# Reshaping a nanobody against an archaeal Toprim domain-containing protein

The starting design is a 126-residue nanobody whose three binding loops, CDR1, CDR2 and CDR3, rest on a largely helical face of an archaeal Toprim domain-containing protein.

Target sequence: MIEMRGKGSQKEARLERLKEEIIEYIAGVPDCSAADIVHYLSNERRMRNHGLTTRKVGLFIPRYLSDIIGFKLDNTTGKRLYRVAA

Starting nanobody: DVQLVESGGGLVQAGGSLRLSCAASGFIFRYQSMYWGRQAPGKGREWVSGINFSGSRTAYASSVKGRFTISRDNAKNTLYLQMNNLKPEDTALYYCVKPKYPGHSLDEIDEELAYWGQGTQVTVSS

Here is the predicted structure of the unmutated complex.
């Protein structure tokens, strides 16, 4: 669950953990889609990302991870395929 | 191809120290959580320590907490384990470990869902 309300150590920790999980997934599975990320993290053993959707991932990455994660467009579908930035 | 090459093991007296190194290649090390595991004679493999990719979070087995320190140098693609105040029960083959899939917690390794190096022997004499 991602909340954008003021600072707190618990809220900062949740945000940092979601960043880490997304970064580590993309680094291990290059050229993945937001749907791939959502599918994997929703099937995480601990259910840590309640309500995560492809739209939320698509907004989260450019907001928080644009210096680490880039993408290319799939030539056939136009979907973003994420990878660690060069 | 994932490669994990451990070094720094040896024979040491109880109370002594060793620093293990693991040279990693074949994956993006700077964005990968890493672990140390070990296998004592006649026993199964066990988790020893884990570290997230930035180094900001670490975890340790209770038997080594306060004595061992995991660290990493992402510029050199190298994982370290500083082992202080070594005890005979620390005698084991020590492995550098990389998960096959992301999302693992730092305080456990699924042995079958990880890459393990060849190991480096640590022997602590009494």
């Amino acid at each position: 669950m991602i909340e954008m309300r003021g600072k707190g150590s618990q809220k900062e920790a949740r945000l940092e953990r979601l960043k880490e999980e997304i970064i580590e997934y993309i680094a291990g599975v290059p050229d993945c889609s937001a749907a791939d990320i959502v599918h994997y993290l929703s099937n995480e053993r601990r259910m840590r990302n309640h309500g995560l959707t492809t739209r939320k991932v698509g907004l989260f990455i450019p907001r928080y991870l644009s210096d680490i994660i880039g993408f290319k467009l799939d030539n056939t579908t136009g979907k973003r395929l994420y990878r660690v930035a060069a | 191809d994932v490669q994990l090459v451990e070094s720094g093991g040896g024979l040491v007296q109880a109370g002594g120290s060793l620093r293990l190194s693991c040279a990693a290649s074949g994956f993006i090390f700077r964005y990968q959580s890493m672990y140390w595991g070990r296998q004592a004679p006649g026993k199964g493999r066990e988790w020893v320590s884990g570290i997230n990719f930035s180094g900001s979070r670490t975890a340790y087995a209770s038997s080594v907490k306060g004595r061992f320190t995991i660290s990493r140098d992402n510029a050199k693609n190298t994982l370290y384990l500083q082992m202080n105040n070594l005890k005979p029960e620390d005698t084991a083959l020590y492995y550098c470990v990389k998960p096959k899939y992301p999302g693992h917690s730092l305080d456990e390794i699924d042995e079958e869902l990880a890459y393990w190096g060849q190991g480096t022997q640590v022997t602590v004499s009494s």

Numbering runs sequentially along each chain, with no antibody scheme. The structures and binding effects here, however plausible, are computed and have not been measured.

In CDR1, I28 lies against target A27 and V84, and Y31 against target I23, I68 and V84, while Q32 and S33 hydrogen-bond to target E24. In CDR2, N52 hydrogen-bonds to target E20, and F53 covers target E20 and I23. Binder R57 forms a salt bridge with that same E20 but sits near the like-charged target R17. In CDR3, P102 nestles against target E24, Y25 and Y40, and H104 hydrogen-bonds to target R45.

Each mutant is compared with the working design, the best so far.

## 1. Across the three loops

Following S33->G, N52->Y, F53->Y and G103->Q, how does the binder compare with the starting design?

Prediction: It binds far worse, with no reliable pose. Glycine lacks the hydroxyl that S33 offers target E24, and two tyrosines may crowd target E20. No single replacement can be blamed, and the starting design stays.

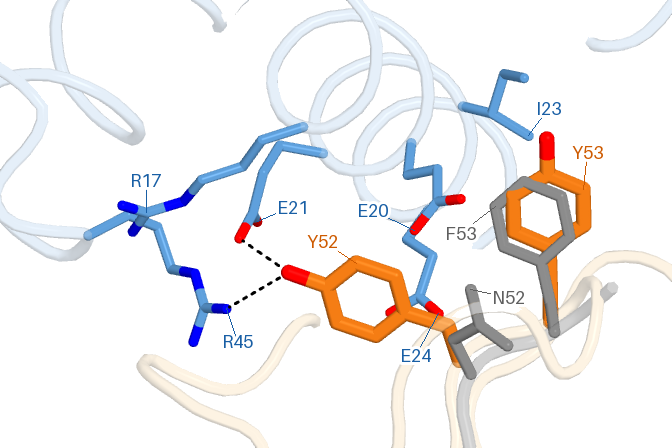
F53->Y and N52->Y near target E20, I23 and E24, with old side chains gray, new ones orange and target residues blue. Throughout, dashed lines are the polar contacts of just the one model drawn; the text follows the consensus of the predictions, so the two can differ.

## 2. Position 32 and CDR3

Does the mutant with Q32->L, Y101->R, G103->R and H104->L outperform the working design?

Prediction: Yes, it binds better. L32 trades a hydrogen bond to target E24 for packing on E24 and A27. L104 gives up the hydrogen bond to target R45 and lies across E21, Y40, E44 and R45. Leucine plausibly suits the carbon-rich stems of these charged residues. The new arginines only graze the target, much as their predecessors did.

The pose also shifts. Binder S54 gains a hydrogen bond to target E20, and P102 reaches target G28. Lost are I28's contact with target A27, R57's salt bridge and P102's backbone hydrogen bond to target Y40. The four replacements share the credit and enter the working design.

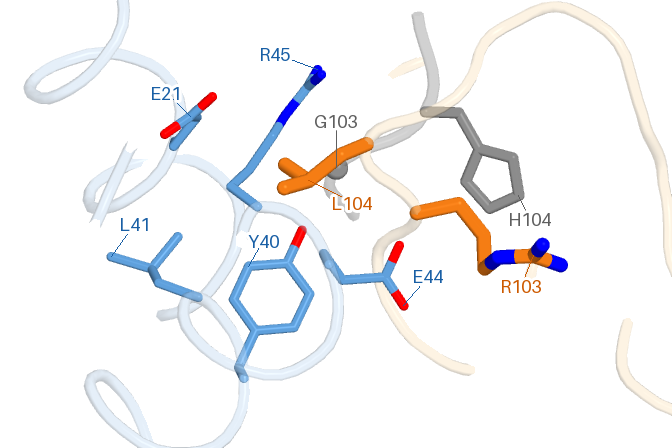
H104->L and G103->R beside target E21, Y40, E44 and R45.

## 3. Positions 32, 33 and 104

What are L32->Q, S33->A and L104->G likely to do to binding?

Prediction: Diminish it sharply. The mutant has no convincing placement. It removes both new leucines and the hydroxyl facing target E24, so lost packing and lost hydrogen bonding may both contribute.

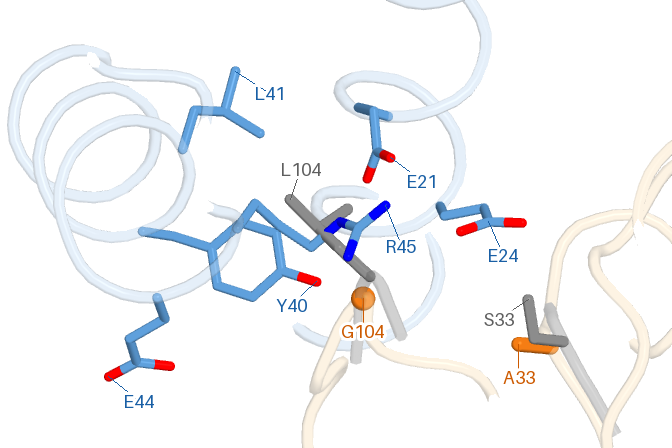
L104->G and S33->A with target E21, E24, Y40 and E44.

## 4. Positions 33, 53, 54 and 103

Are S33->G, F53->D, S54->N and R103->K worth making?

Prediction: Probably not, as binding falls steeply and the pose becomes uncertain. Aspartate swaps a ring lying on target E20, I23 and E24 for a negative charge, which those glutamates should repel. Both hydrogen-bonding serines change too, blurring the cause.

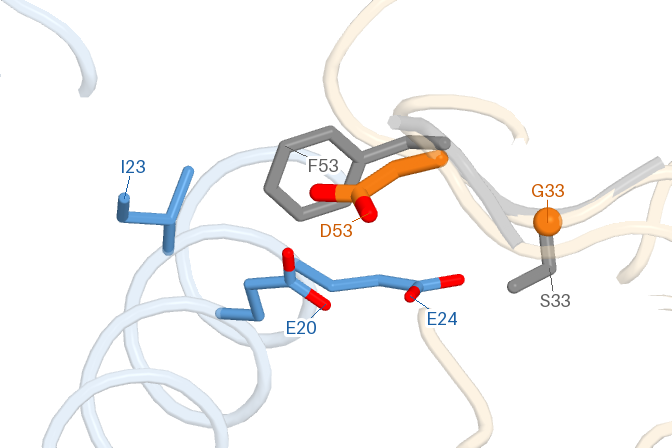
F53->D and S33->G laid onto the earlier design's pose, near target E20, I23 and E24.

## 5. Positions 31, 52, 102 and 104

Would Y31->K, N52->Y, P102->F and L104->Y be expected to mature affinity?

Prediction: No, they erode it badly, leaving no trustworthy complex. Lysine is a poor match for the greasy patch of target I23, I68 and V84, and the new rings may not fit where smaller side chains already meet the target.

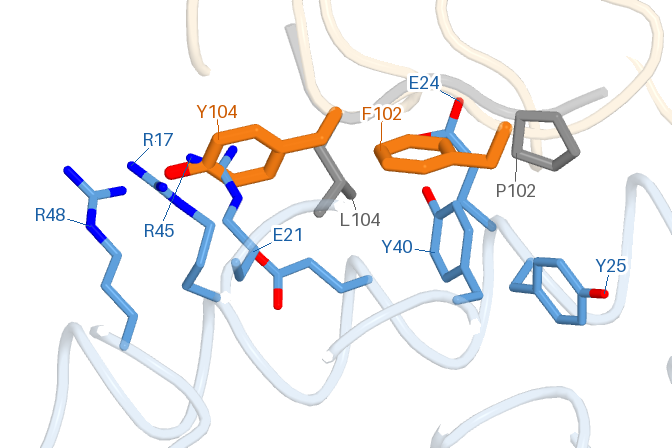
L104->Y and P102->F on the earlier design's pose, with target E21, E24, Y25 and Y40.

## 6. Positions 32, 53, 57 and 102

After L32->G, F53->L, R57->K and P102->V, how does binding compare?

Prediction: It is much weaker, and no dependable pose emerges. Shrinking binder residues 32 and 53 probably leaves less covering target E24. Valine also lacks the ring that stiffens the backbone where P102 meets target Y25 and G28.

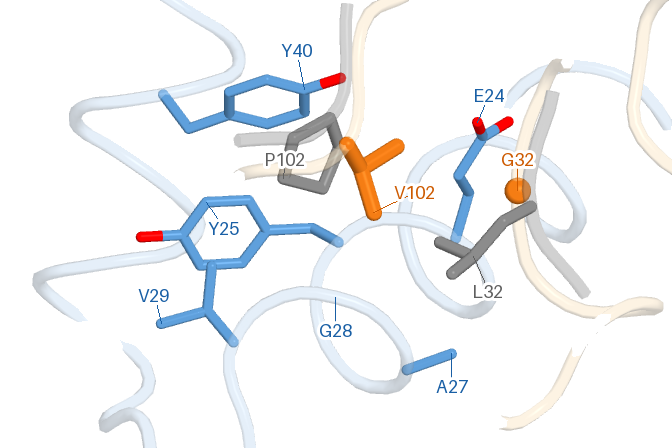
P102->V and L32->G overlaid on the earlier design's pose, by target E24, Y25, A27 and G28.

## 7. Positions 54, 56, 102 and 103

Is it fair to say that S54->Y, S56->I, P102->V and R103->S beat the working design?

Prediction: No, the mutant falls far short and cannot be placed with confidence. Binder S56 and R103 only brush the target, so suspicion falls on losing the proline and on putting a bulky ring where S54 bonds to target E20.

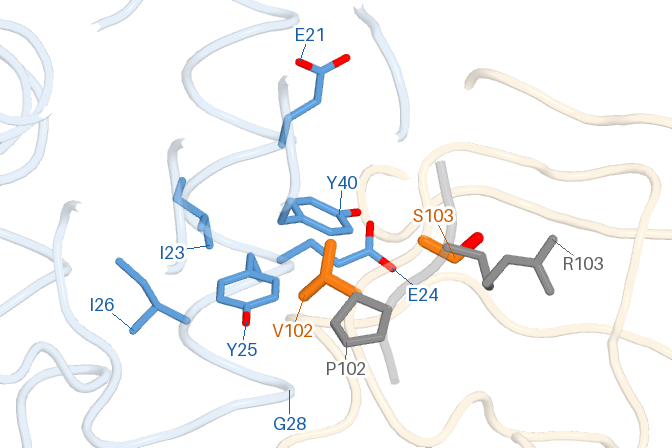
P102->V and R103->S in the earlier design's pose, near target E24, Y25, G28 and Y40.

## 8. CDR1 and position 104

What should Y31->Q, L32->F, S33->L and L104->P do to binding?

Prediction: Weaken it greatly, with the docking left unresolved. CDR1 loses its ring against target I23, I68 and V84 and its hydroxyl toward target E24. Proline may also bend CDR3 away from target Y40 and E44.

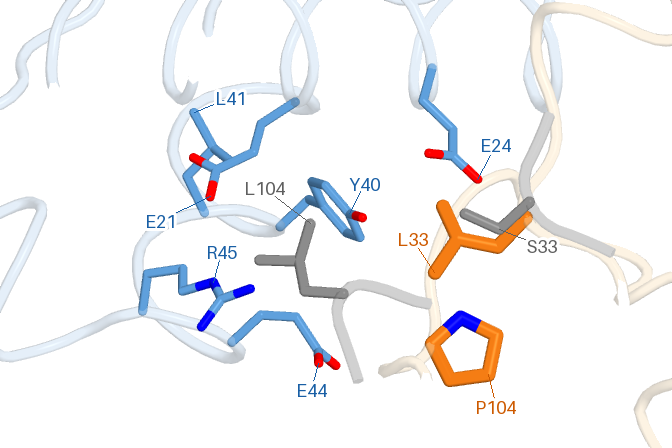
L104->P and S33->L alongside target E21, E24, Y40 and E44.

## 9. Position 55

Is G55->S worth trying?

Prediction: Probably, yes, since binding rises by a large margin. Neither residue touches the target steadily, so contacts do not explain the gain. Serine might restrict CDR2 to a useful shape, but that is a guess. S55 joins the working design.

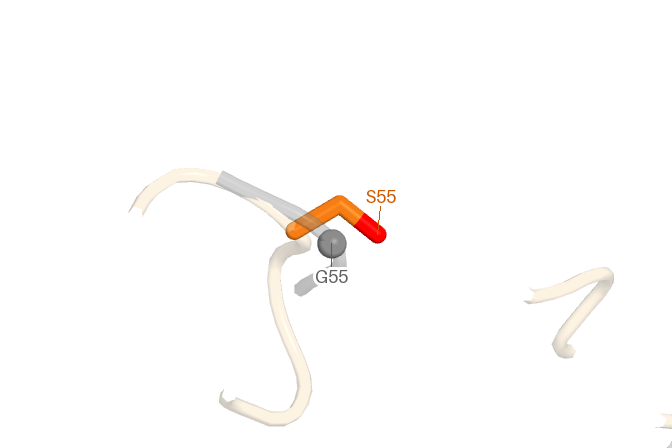
G55->S, with no target residue close enough to draw.

## 10. Position 55 again

Would S55->D count as a predicted affinity-maturing change?

Prediction: No, affinity stays about flat. Aspartate also makes no lasting target contact. Elsewhere, binder R103 loses the packing it has on target E44 in the working design, at little apparent cost. Position 55 seems to accept either small polar side chain, and serine stays.

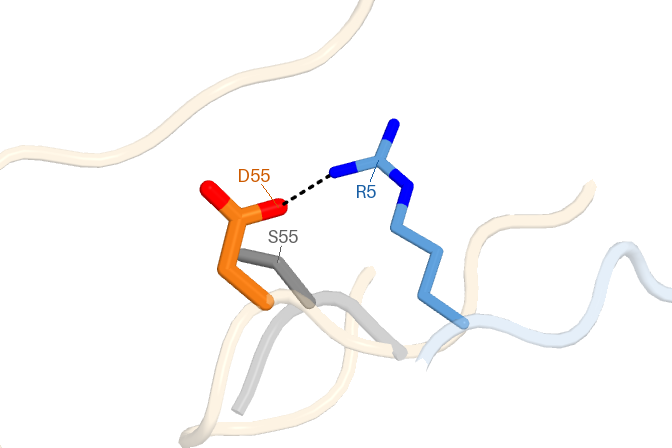
S55->D with target R5.

## 11. Positions 28, 33, 102 and 105

With I28->V, S33->V, P102->D and S105->N, how does the binder fare?

Prediction: It binds far worse and finds no clear pose. Aspartate would bring negative charge up against target E24, while V33 has no hydroxyl for that glutamate. Shortening I28 may also loosen its contact with target V84.

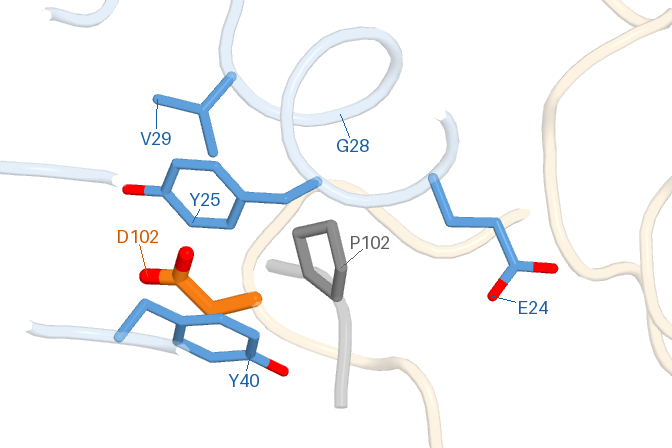
P102->D among target E24, Y25, G28 and Y40.

## 12. Positions 33, 54 and 104

Do S33->Y, S54->K and L104->K outperform the working design?

Prediction: No, they underperform heavily, and the modelled complex is unreliable. Lysines might seem natural partners for an acidic face. Here, though, long side chains replace the short serines bonded to target E24 and E20, and a charge replaces the leucine on target Y40. Fit may matter more than charge.

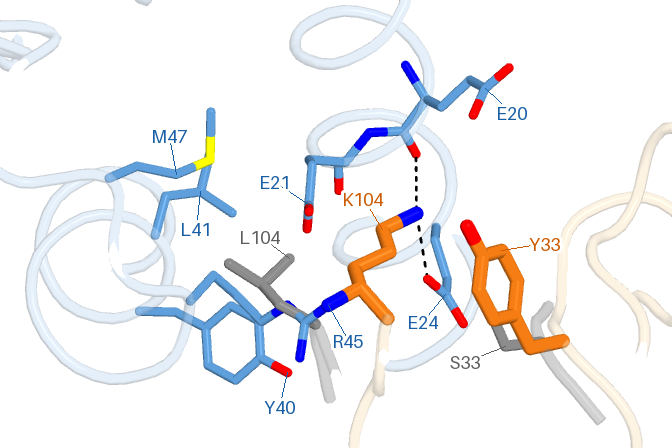
L104->K and S33->Y near target E20, E21, E24 and Y40.

## 13. Position 53

What is F53->Y likely to do to binding?

Prediction: Reduce it drastically. Tyrosine still rests on target E20 and I23 but loses phenylalanine's contact with E24. The only chemical difference is a hydroxyl, which suggests that this spot needs a ring with a nonpolar tip. F53 stays.

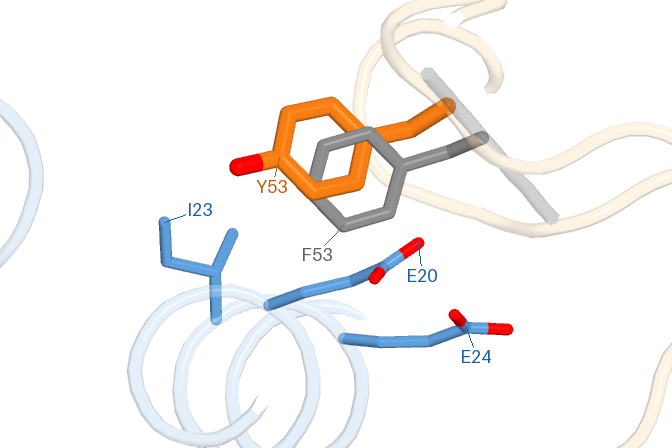
F53->Y against target E20, I23 and E24.

## 14. The flanks of CDR3

Are P99->R, K100->V and L113->N worthwhile?

Prediction: Probably, yes, as binding improves. None of the old residues contacts the target steadily, and of the new ones only V100 grazes it, at G28. Binder P102 even loses its packing on target Y40. Contacts offer little explanation, though a change in how CDR3 is supported is possible. All three are carried forward together.

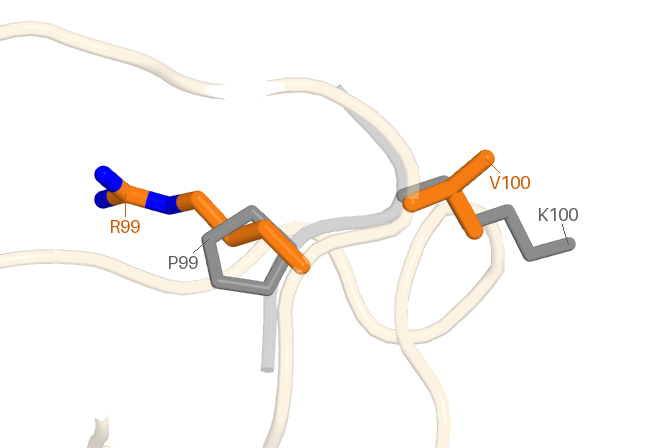
K100->V and P99->R, with no target residue near enough to show.

## 15. Position 31 and CDR2

Would Y31->F, F53->R, S54->G and S56->L be expected to raise affinity?

Prediction: No, it drops severely, and no credible pose remains. Arginine puts a charge where F53 covers target I23, and glycine removes the hydroxyl serving target E20. Either could mask the effect of the milder change at binder position 31.

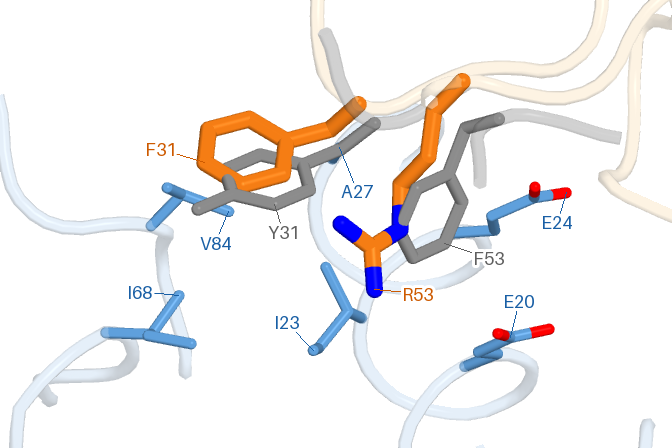
Y31->F and F53->R with target E20, I23, E24, I68 and V84.

## 16. Positions 32, 57, 103 and 104

Following L32->R, R57->K, R103->I and L104->V, how does binding compare?

Prediction: It is far poorer, with the pose in doubt. In the working design R103 now forms a salt bridge with target E44, which isoleucine cannot make. Valine shortens the reach toward target E21 and Y40, and R32 brings charge beside nonpolar target A27. Their separate effects are unknown.

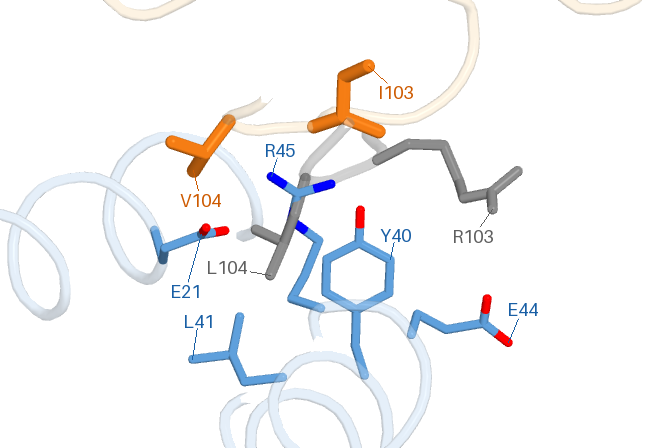
L104->V and R103->I beside target E21, Y40 and E44.

## 17. Position 54

Does S54->D outdo the working design?

Prediction: No, it binds far worse and has no well-supported pose. Serine can donate a hydrogen bond to target E20, whereas aspartate normally cannot and should repel it. The small hydroxyl appears important, consistent with the poor showing of the other mutants that replace it.

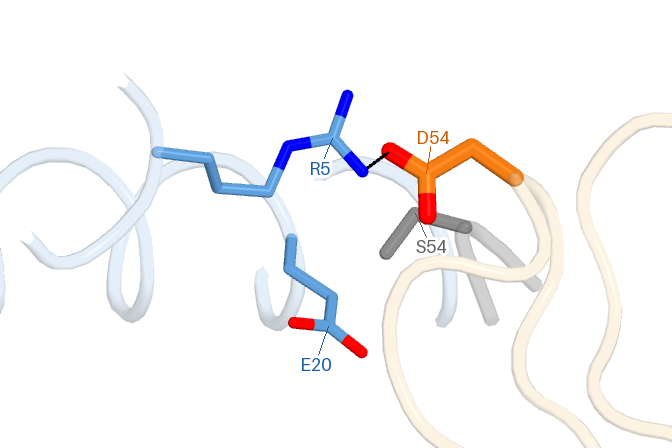
S54->D near target E20 and R5.

## 18. Position 32

What is L32->Y likely to do to binding?

Prediction: Cut it sharply, leaving the binder without a secure placement. Leucine fits against target E24 and A27, where a larger, rigid ring probably lacks room. L32 stays.

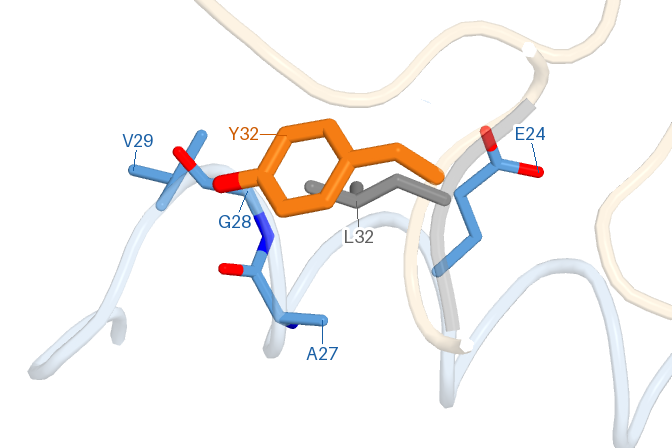
L32->Y laid onto the earlier design's pose, near target E24, A27, G28 and V29.

## The resulting design

The best design overall is mutant 14, carrying Q32->L, G55->S, P99->R, K100->V, Y101->R, G103->R, H104->L and L113->N. It is predicted to bind far better than the starting design, with a confidently modelled interface.

Final nanobody: DVQLVESGGGLVQAGGSLRLSCAASGFIFRYLSMYWGRQAPGKGREWVSGINFSSSRTAYASSVKGRFTISRDNAKNTLYLQMNNLKPEDTALYYCVKRVRPRLSLDEIDEENAYWGQGTQVTVSS

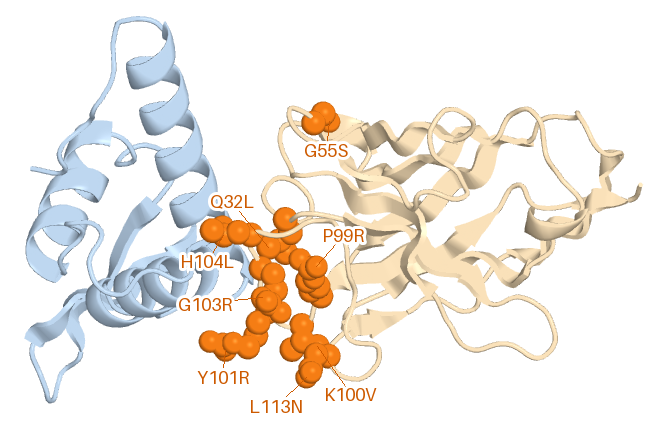
The whole final complex, with the target pale blue, the binder pale orange and side chains that differ from the start as orange spheres.

## What this target wants

The predictions favor small hydrogen-bond donors facing the target's glutamates: binder S33 for E24, and N52 and S54 for E20. Around them they favor closely fitted nonpolar surfaces, with I28 and Y31 on the target patch around V84, L32 on target E24 and A27, and F53 on target E20, I23 and E24.

In CDR3, the favored arrangement sets P102 against target E24, Y25 and G28, and L104 against target E21, Y40 and E44, with a backbone hydrogen bond to E44. Binder R101 hydrogen-bonds to target Y25, and R103 pairs with target E44. Away from the contacts, serine is favored over glycine at binder position 55, with aspartate about as good as serine.

The clearest things to avoid in the binder are tyrosine at 32 or 53 and aspartate at 54, each predicted to be very costly alone. Replacing S33, P102 or L104 also looks risky, though that evidence comes only from mutants with several replacements.